Designing a nanobody against NI8M

The target is NI8M from Saccharomycetales yeast, a subunit of mitochondrial NADH:ubiquinone oxidoreductase (respiratory complex I).

Target sequence: MFSKIVFSNAVKELRFHLSQSGPESVTLKQFLTKNYSAIKSNNPQVPLLVREAHGVSPALYARFDYGRESKFELEGKDLNQINDILKTFAE

Starting nanobody: QVQLVESGGGLVQAGGSLRLSCAASGFTSRIIAMGWYRQAPGKEREFVAAILVSADYTYYADSVKGRFTISRDNAKNTVYLQMNSLKPEDTAVYYCAVLTRVGIPRGLEYDYWGQGTQVTVSS

This is the structural model for those sequences.
Amino acid sequence: MFSKIVFSNAVKELRFHLSQSGPESVTLKQFLTKNYSAIKSNNPQVPLLVREAHGVSPALYARFDYGRESKFELEGKDLNQINDILKTFAE
Amino acid sequence: QVQLVESGGGLVQAGGSLRLSCAASGFTSRIIAMGWYRQAPGKEREFVAAILVSADYTYYADSVKGRFTISRDNAKNTVYLQMNSLKPEDTAVYYCAVLTRVGIPRGLEYDYWGQGTQVTVSS
Repeated sequence: MFSKIVFSNAVKELRFHLSQSGPESVTLKQFLTKNYSAIKSNNPQVPLLVREAHGVSPALYARFDYGRESKFELEGKDLNQINDILKTFAE
Repeated sequence: QVQLVESGGGLVQAGGSLRLSCAASGFTSRIIAMGWYRQAPGKEREFVAAILVSADYTYYADSVKGRFTISRDNAKNTVYLQMNSLKPEDTAVYYCAVLTRVGIPRGLEYDYWGQGTQVTVSS
């Protein structure tokens, strides 16, 4: 369904936050269930972390050089929108 | 030649509205993000809003959330800033910026900057 994504070497880590049971994280969980393995296989050198915590909103954190991070709030995003956000890190 | 052409600044009373535009032309690289920054006299330039072009994902400074809206026109590489409920503290020179490398959309490392347009909000 989604095209292959190869991240820029500027991206040092991607970290997803989500709630295991919260309804606002359902779409992000679906996205990861479908796509995590392919994304990781295409980007083996980039840590692709998934963190669960009670009561958290779904989010993506991208880490760059010098510990700098960008946060992307994912509540209300559909599968295509989440994929389009990941494409911003593609070379 | 790369150009960023800003327009829409001016004088407005508190509570009023303005719409800023920035037309980007001459880019041969992919545009990652387009953003707005502002600088008041004696202050550092500060982030206002940004939009990620491929995702239409938007960022706002806390001080403008709910009052300002960033948007863009894909066909023209033009970004807009709709500024509502303006306050005297919004008075500043507003700069358009373009990021062409993968990076942080609310940082100061944008590759290209406009000349700025003055926004003055009177009491």

The site on the target spans a helix (D84, I85, K87, T88, F89), strands (F64, R68, S70 to E73) and loops (S8, A10, V11, K77, A90). Both chains are numbered sequentially, with no antibody numbering scheme.

Nothing here is measured: all structures and effects on binding are computed. Each design mutates the incumbent, the best nanobody so far, and is compared with it.

Problem: What does R30Q, in CDR1, do to the starting nanobody?

Solution: Predicted affinity decreases sharply. R30 hydrogen-bonds to the backbone of target K87 and A90, whereas the glutamine variant has no reliably modelled complex. Arginine's reach and positive charge probably suit the exposed carbonyls at the helix end. The starting design stays.

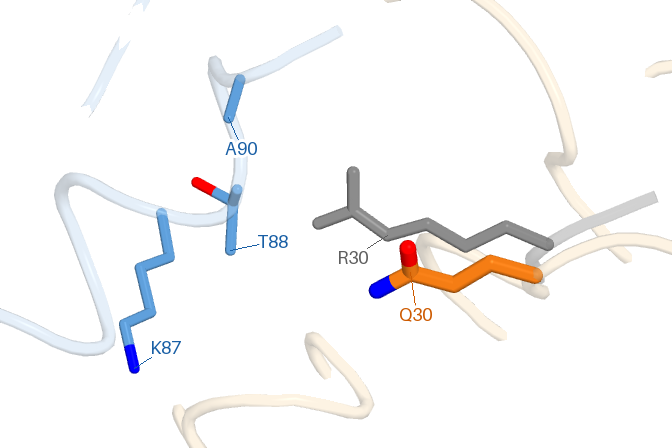
R30Q is overlaid on the earlier pose near target K87, T88 and A90, with the old side chain gray, the new one orange and target residues blue. These views use one predicted model apiece and draw its polar contacts as dashes; only those that persist from model to model count as bonds in the text.

Problem: How does Y59L/G103V, spanning CDR2 and CDR3, fare?

Solution: The pair is computed to be strongly unfavorable. Y59 hydrogen-bonds to the target's K71 backbone and rests against its F72, while G103 grazes target F64 and S70. After mutation the model finds no dependable placement, and either change could be responsible.

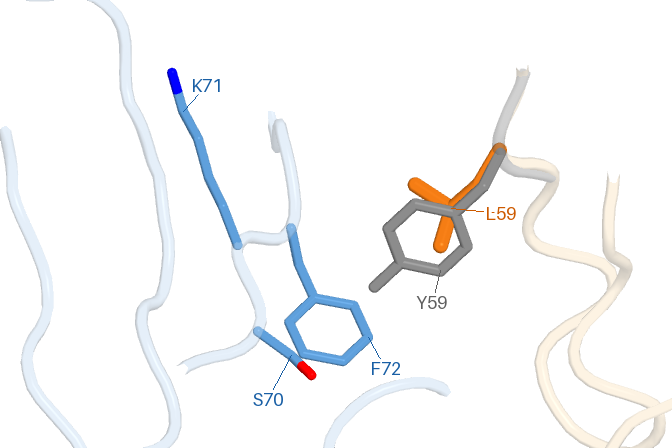
Y59L is overlaid on the earlier pose beside target S70, K71 and F72.

Problem: What follows from L52V in CDR2 together with G103M in CDR3?

Solution: The modelled interaction gets much weaker. L52 lies against target F72 and T88, but the variant's position is uncertain. Valine may be too short to span these residues, or methionine too large for glycine's place.

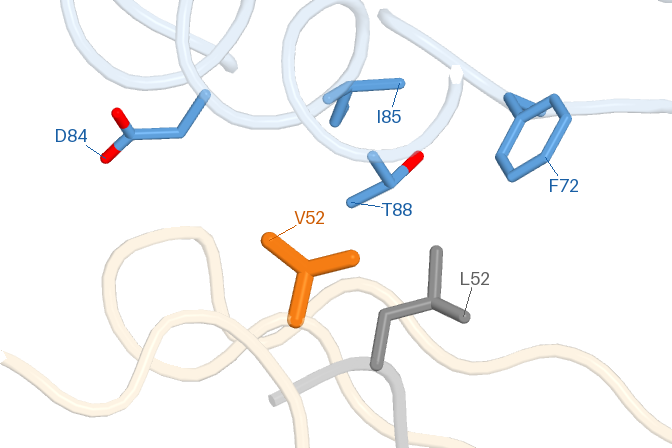
L52V is shown with target F72, D84, I85 and T88.

Problem: What is the effect of Y57A/I104K, in CDR2 and CDR3?

Solution: It is predicted to impair binding severely. Y57 contacts target F72, K77 and I85 and hydrogen-bonds to the backbone of target E73; I104 leans on target F64 and R68. No credible complex remains. Losing the ring and placing a positive charge near the target's arginine are both plausible costs.

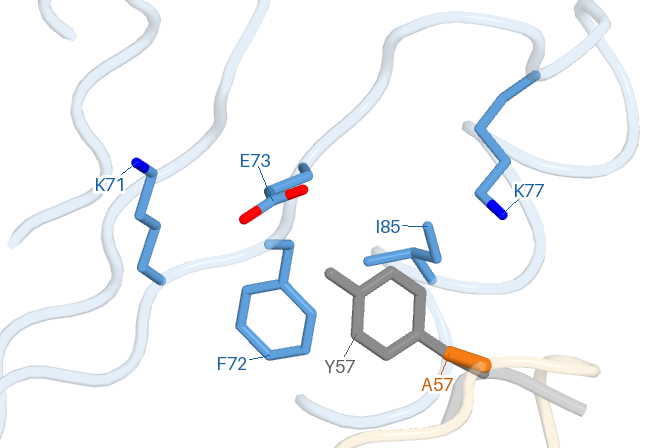
Y57A is overlaid on the earlier pose among target K71, F72, E73, K77 and I85.

Problem: How does Y59I in CDR2, combined with L108D in CDR3, compare?

Solution: Predicted affinity increases. I59 gives up the tyrosine's contacts with target K71 and F72, and position 108 has no lasting contact before or after. Meanwhile, nanobody S54 gains hydrogen bonds to target T88 and the backbone of target D84. CDR2 may settle differently, though neither mutation can be credited alone. Both enter the incumbent.

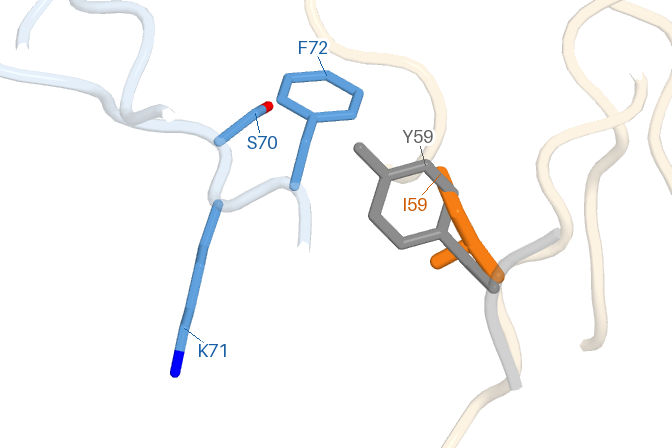
Y59I is shown beside target S70, K71 and F72.

Problem: What happens with D56N in CDR2 and I104P in CDR3?

Solution: The combination is computed to be favorable. Position 56 makes no steady contact either way, and P104 keeps isoleucine's packing against target F64 and R68. Nanobody V102 now also reaches target A10, and nanobody P105 meets target F72. Proline may stiffen CDR3 in a fitting shape, although its effect is not separated from that of D56N. Both are carried forward.

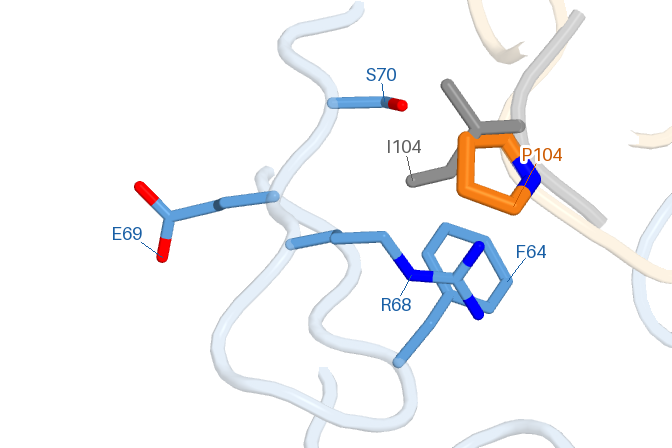
I104P is shown with target F64, R68, E69 and S70.

Problem: Where does I32M/Y57T, in CDR1 and CDR2, leave the nanobody?

Solution: Predicted affinity decreases steeply, and the model cannot place the variant with confidence. I32 only brushes target T88, whereas Y57 bridges the target's strand and helix. Threonine is probably too small to do that, though methionine may contribute to the loss.

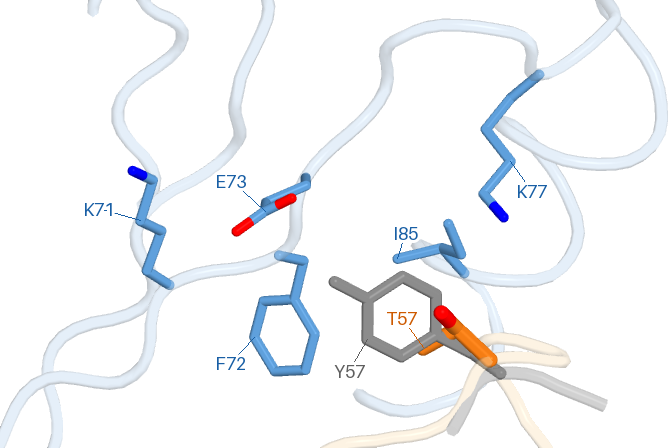
Y57T is overlaid on the earlier pose among target K71, F72, E73, K77 and I85.

Problem: What does P104Q do in CDR3?

Solution: This single mutation is computed to be highly unfavorable. Glutamine still lies against target F64 but loses proline's contact with target R68. A flexible, polar side chain probably fits this patch less well than a compact, nonpolar one. The incumbent keeps P104.

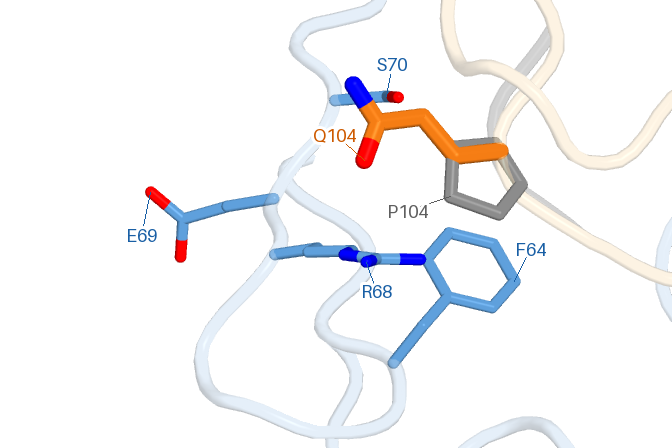
P104Q is shown with target F64, R68, E69 and S70.

Problem: How does the complex respond to A55V in CDR2 with G103S in CDR3?

Solution: The modelled interaction becomes far weaker. A55 nestles against target D84 and I85, and G103 skims target F64; the variant has no trustworthy binding position. Both mutations add bulk, so crowding at either spot is possible.

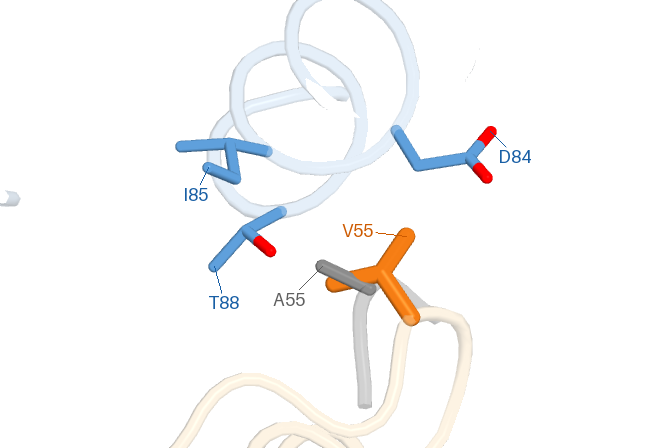
A55V is overlaid on the earlier pose near target D84, I85 and T88.

Problem: What comes of R30I/A55D, in CDR1 and CDR2?

Solution: A large decrease in affinity is predicted, with no well-defined complex. Isoleucine's side chain cannot reproduce R30's hydrogen bonds to the backbone of target K87 and A90. Aspartate at 55 would also bring a negative charge up to target D84. Either could account for the loss.

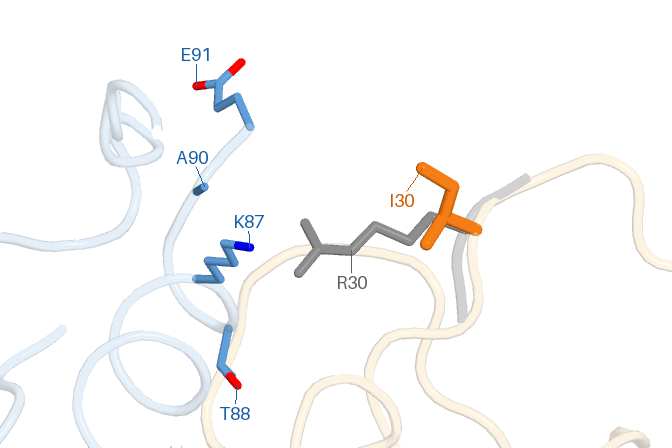
R30I is overlaid on the earlier pose near target K87, T88, A90 and E91.

Problem: What is the result of I32R in CDR1 plus G103N in CDR3?

Solution: The pair is predicted to impair binding. R32 replaces a glancing contact with hydrogen bonds to the backbone of target T88 and A90, and N103 lightly touches target R68 as well as F64. However, nanobody S54 loses its bonds to target D84 and T88, which may outweigh the gain. The incumbent stands.

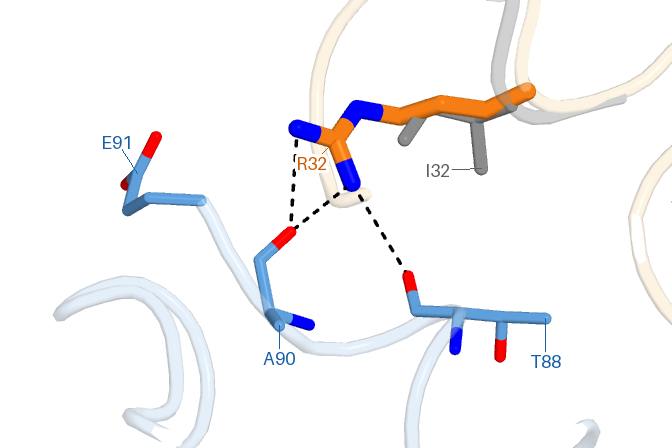
I32R is shown with target T88, A90 and E91.

Problem: How does R30N/P104L, in CDR1 and CDR3, turn out?

Solution: It is computed to be very unfavorable, and the nanobody's placement becomes unreliable. Asparagine probably cannot reach the target backbone as R30 does. Leucine's fit against target F64 and R68, where proline sits, cannot be judged separately.

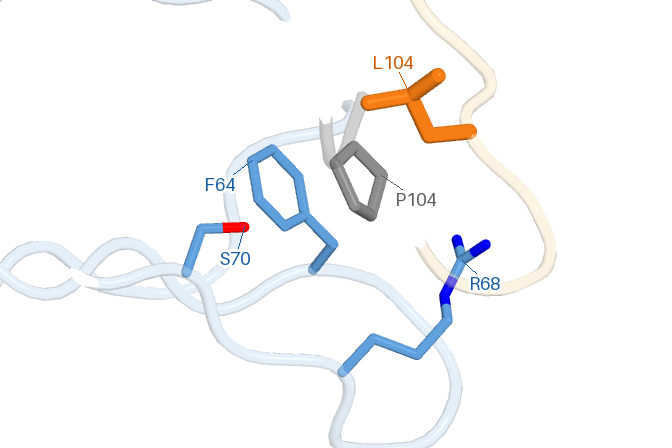
P104L is overlaid on the earlier pose beside target F64, R68 and S70.

Problem: What does G103F/E109D, both in CDR3, bring?

Solution: Predicted affinity decreases markedly. E109 forms a salt bridge with target R68, and G103 lies just at target F64, but the variant yields no convincing complex. Aspartate keeps the charge yet may fall short, while phenylalanine may crowd the loop.

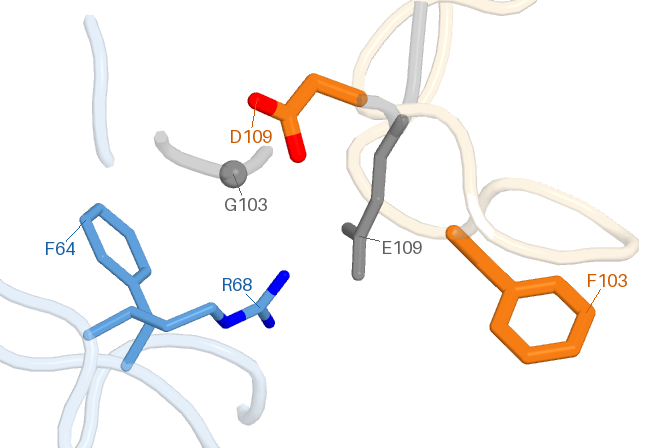
G103F/E109D is overlaid on the earlier pose near target F64 and R68.

Problem: What is the effect of S54L in CDR2?

Solution: The modelled interaction gets stronger. Serine's hydrogen bonds to target T88 and the backbone of target D84 give way to leucine packing against target D84 and K87. Even charged residues have nonpolar carbon stretches, and covering these may be worth more than exposed hydrogen bonds. L54 joins the incumbent.

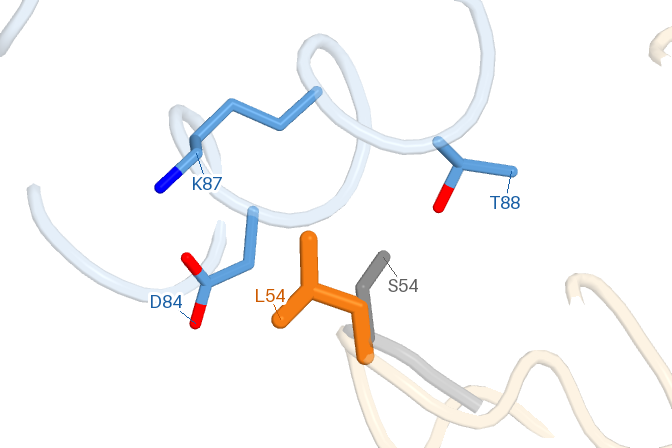
S54L is shown with target D84, K87 and T88.

Problem: What happens with R30D in CDR1?

Solution: The mutation is predicted to impair binding greatly. In this incumbent R30 hydrogen-bonds to the backbone of target K87; with aspartate, the model settles on no clear arrangement. A short, negative side chain is probably a poor partner for backbone carbonyls.

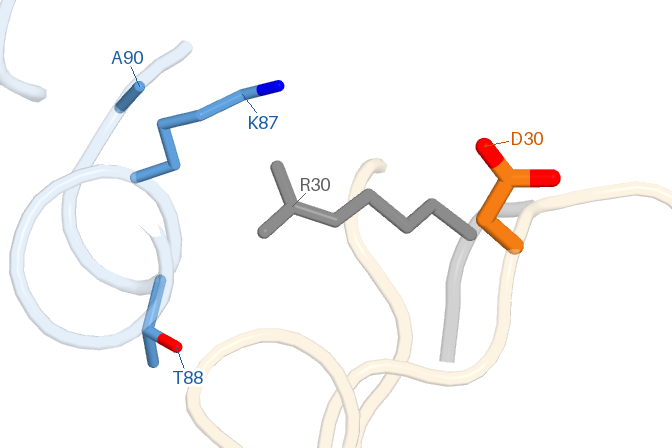
R30D is overlaid on the earlier pose near target K87, T88 and A90.

Problem: How does R30Y/L52Y, in CDR1 and CDR2, fare?

Solution: The modelled interaction gets considerably weaker, and the complex is no longer well determined. Tyrosine at 30 may miss arginine's bond to the target's K87 backbone, and at 52 it may overfill leucine's space by target F72 and T88. The incumbent is unchanged.

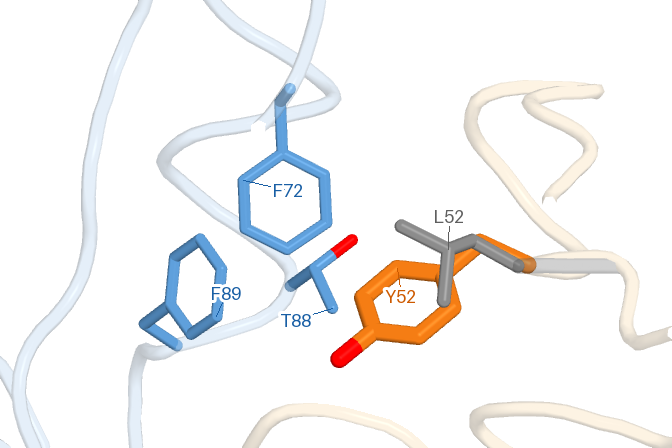
L52Y is overlaid on the earlier pose beside target F72, T88 and F89.

The best design overall carries S54L/D56N/Y59I/I104P/L108D. Its interface is modelled with confidence, and it is predicted to bind far better than the starting nanobody.

Final nanobody: QVQLVESGGGLVQAGGSLRLSCAASGFTSRIIAMGWYRQAPGKEREFVAAILVLANYTIYADSVKGRFTISRDNAKNTVYLQMNSLKPEDTAVYYCAVLTRVGPPRGDEYDYWGQGTQVTVSS

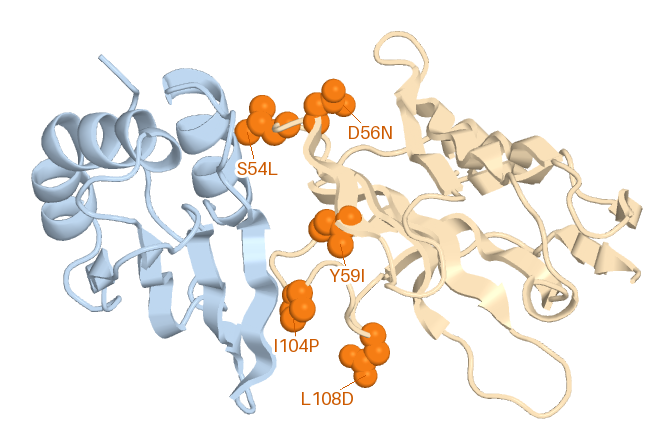
The final complex shows the target in pale blue and the nanobody in pale orange, with side chains that differ from the start as orange spheres.

Along the target's helix, the predictions favor arginine at nanobody position 30, bonding to the backbone of target K87, and leucine at 54, covering target D84 and K87. Both preferences rest on single mutations. The best design also keeps a small A55 against target D84 and I85, while L52 and the aromatic Y57 gather around target F72. These last positions were changed only in pairs, so their requirements are less certain.

In CDR3, the predictions favor compact nonpolar residues: V102 against target S8, A10 and F89, P104 against target F64 and R68, and P105 against target F72. The long acidic E109 pairs with target R68. V102 and P105 were never varied, and nanobody Y59's contacts appear dispensable.

The predictions argue most clearly against replacing nanobody R30 or putting glutamine at 104. They also discourage shrinking Y57, resizing L52, enlarging A55 or G103, and shortening E109, although each of those changes came with a second mutation that may share the cost.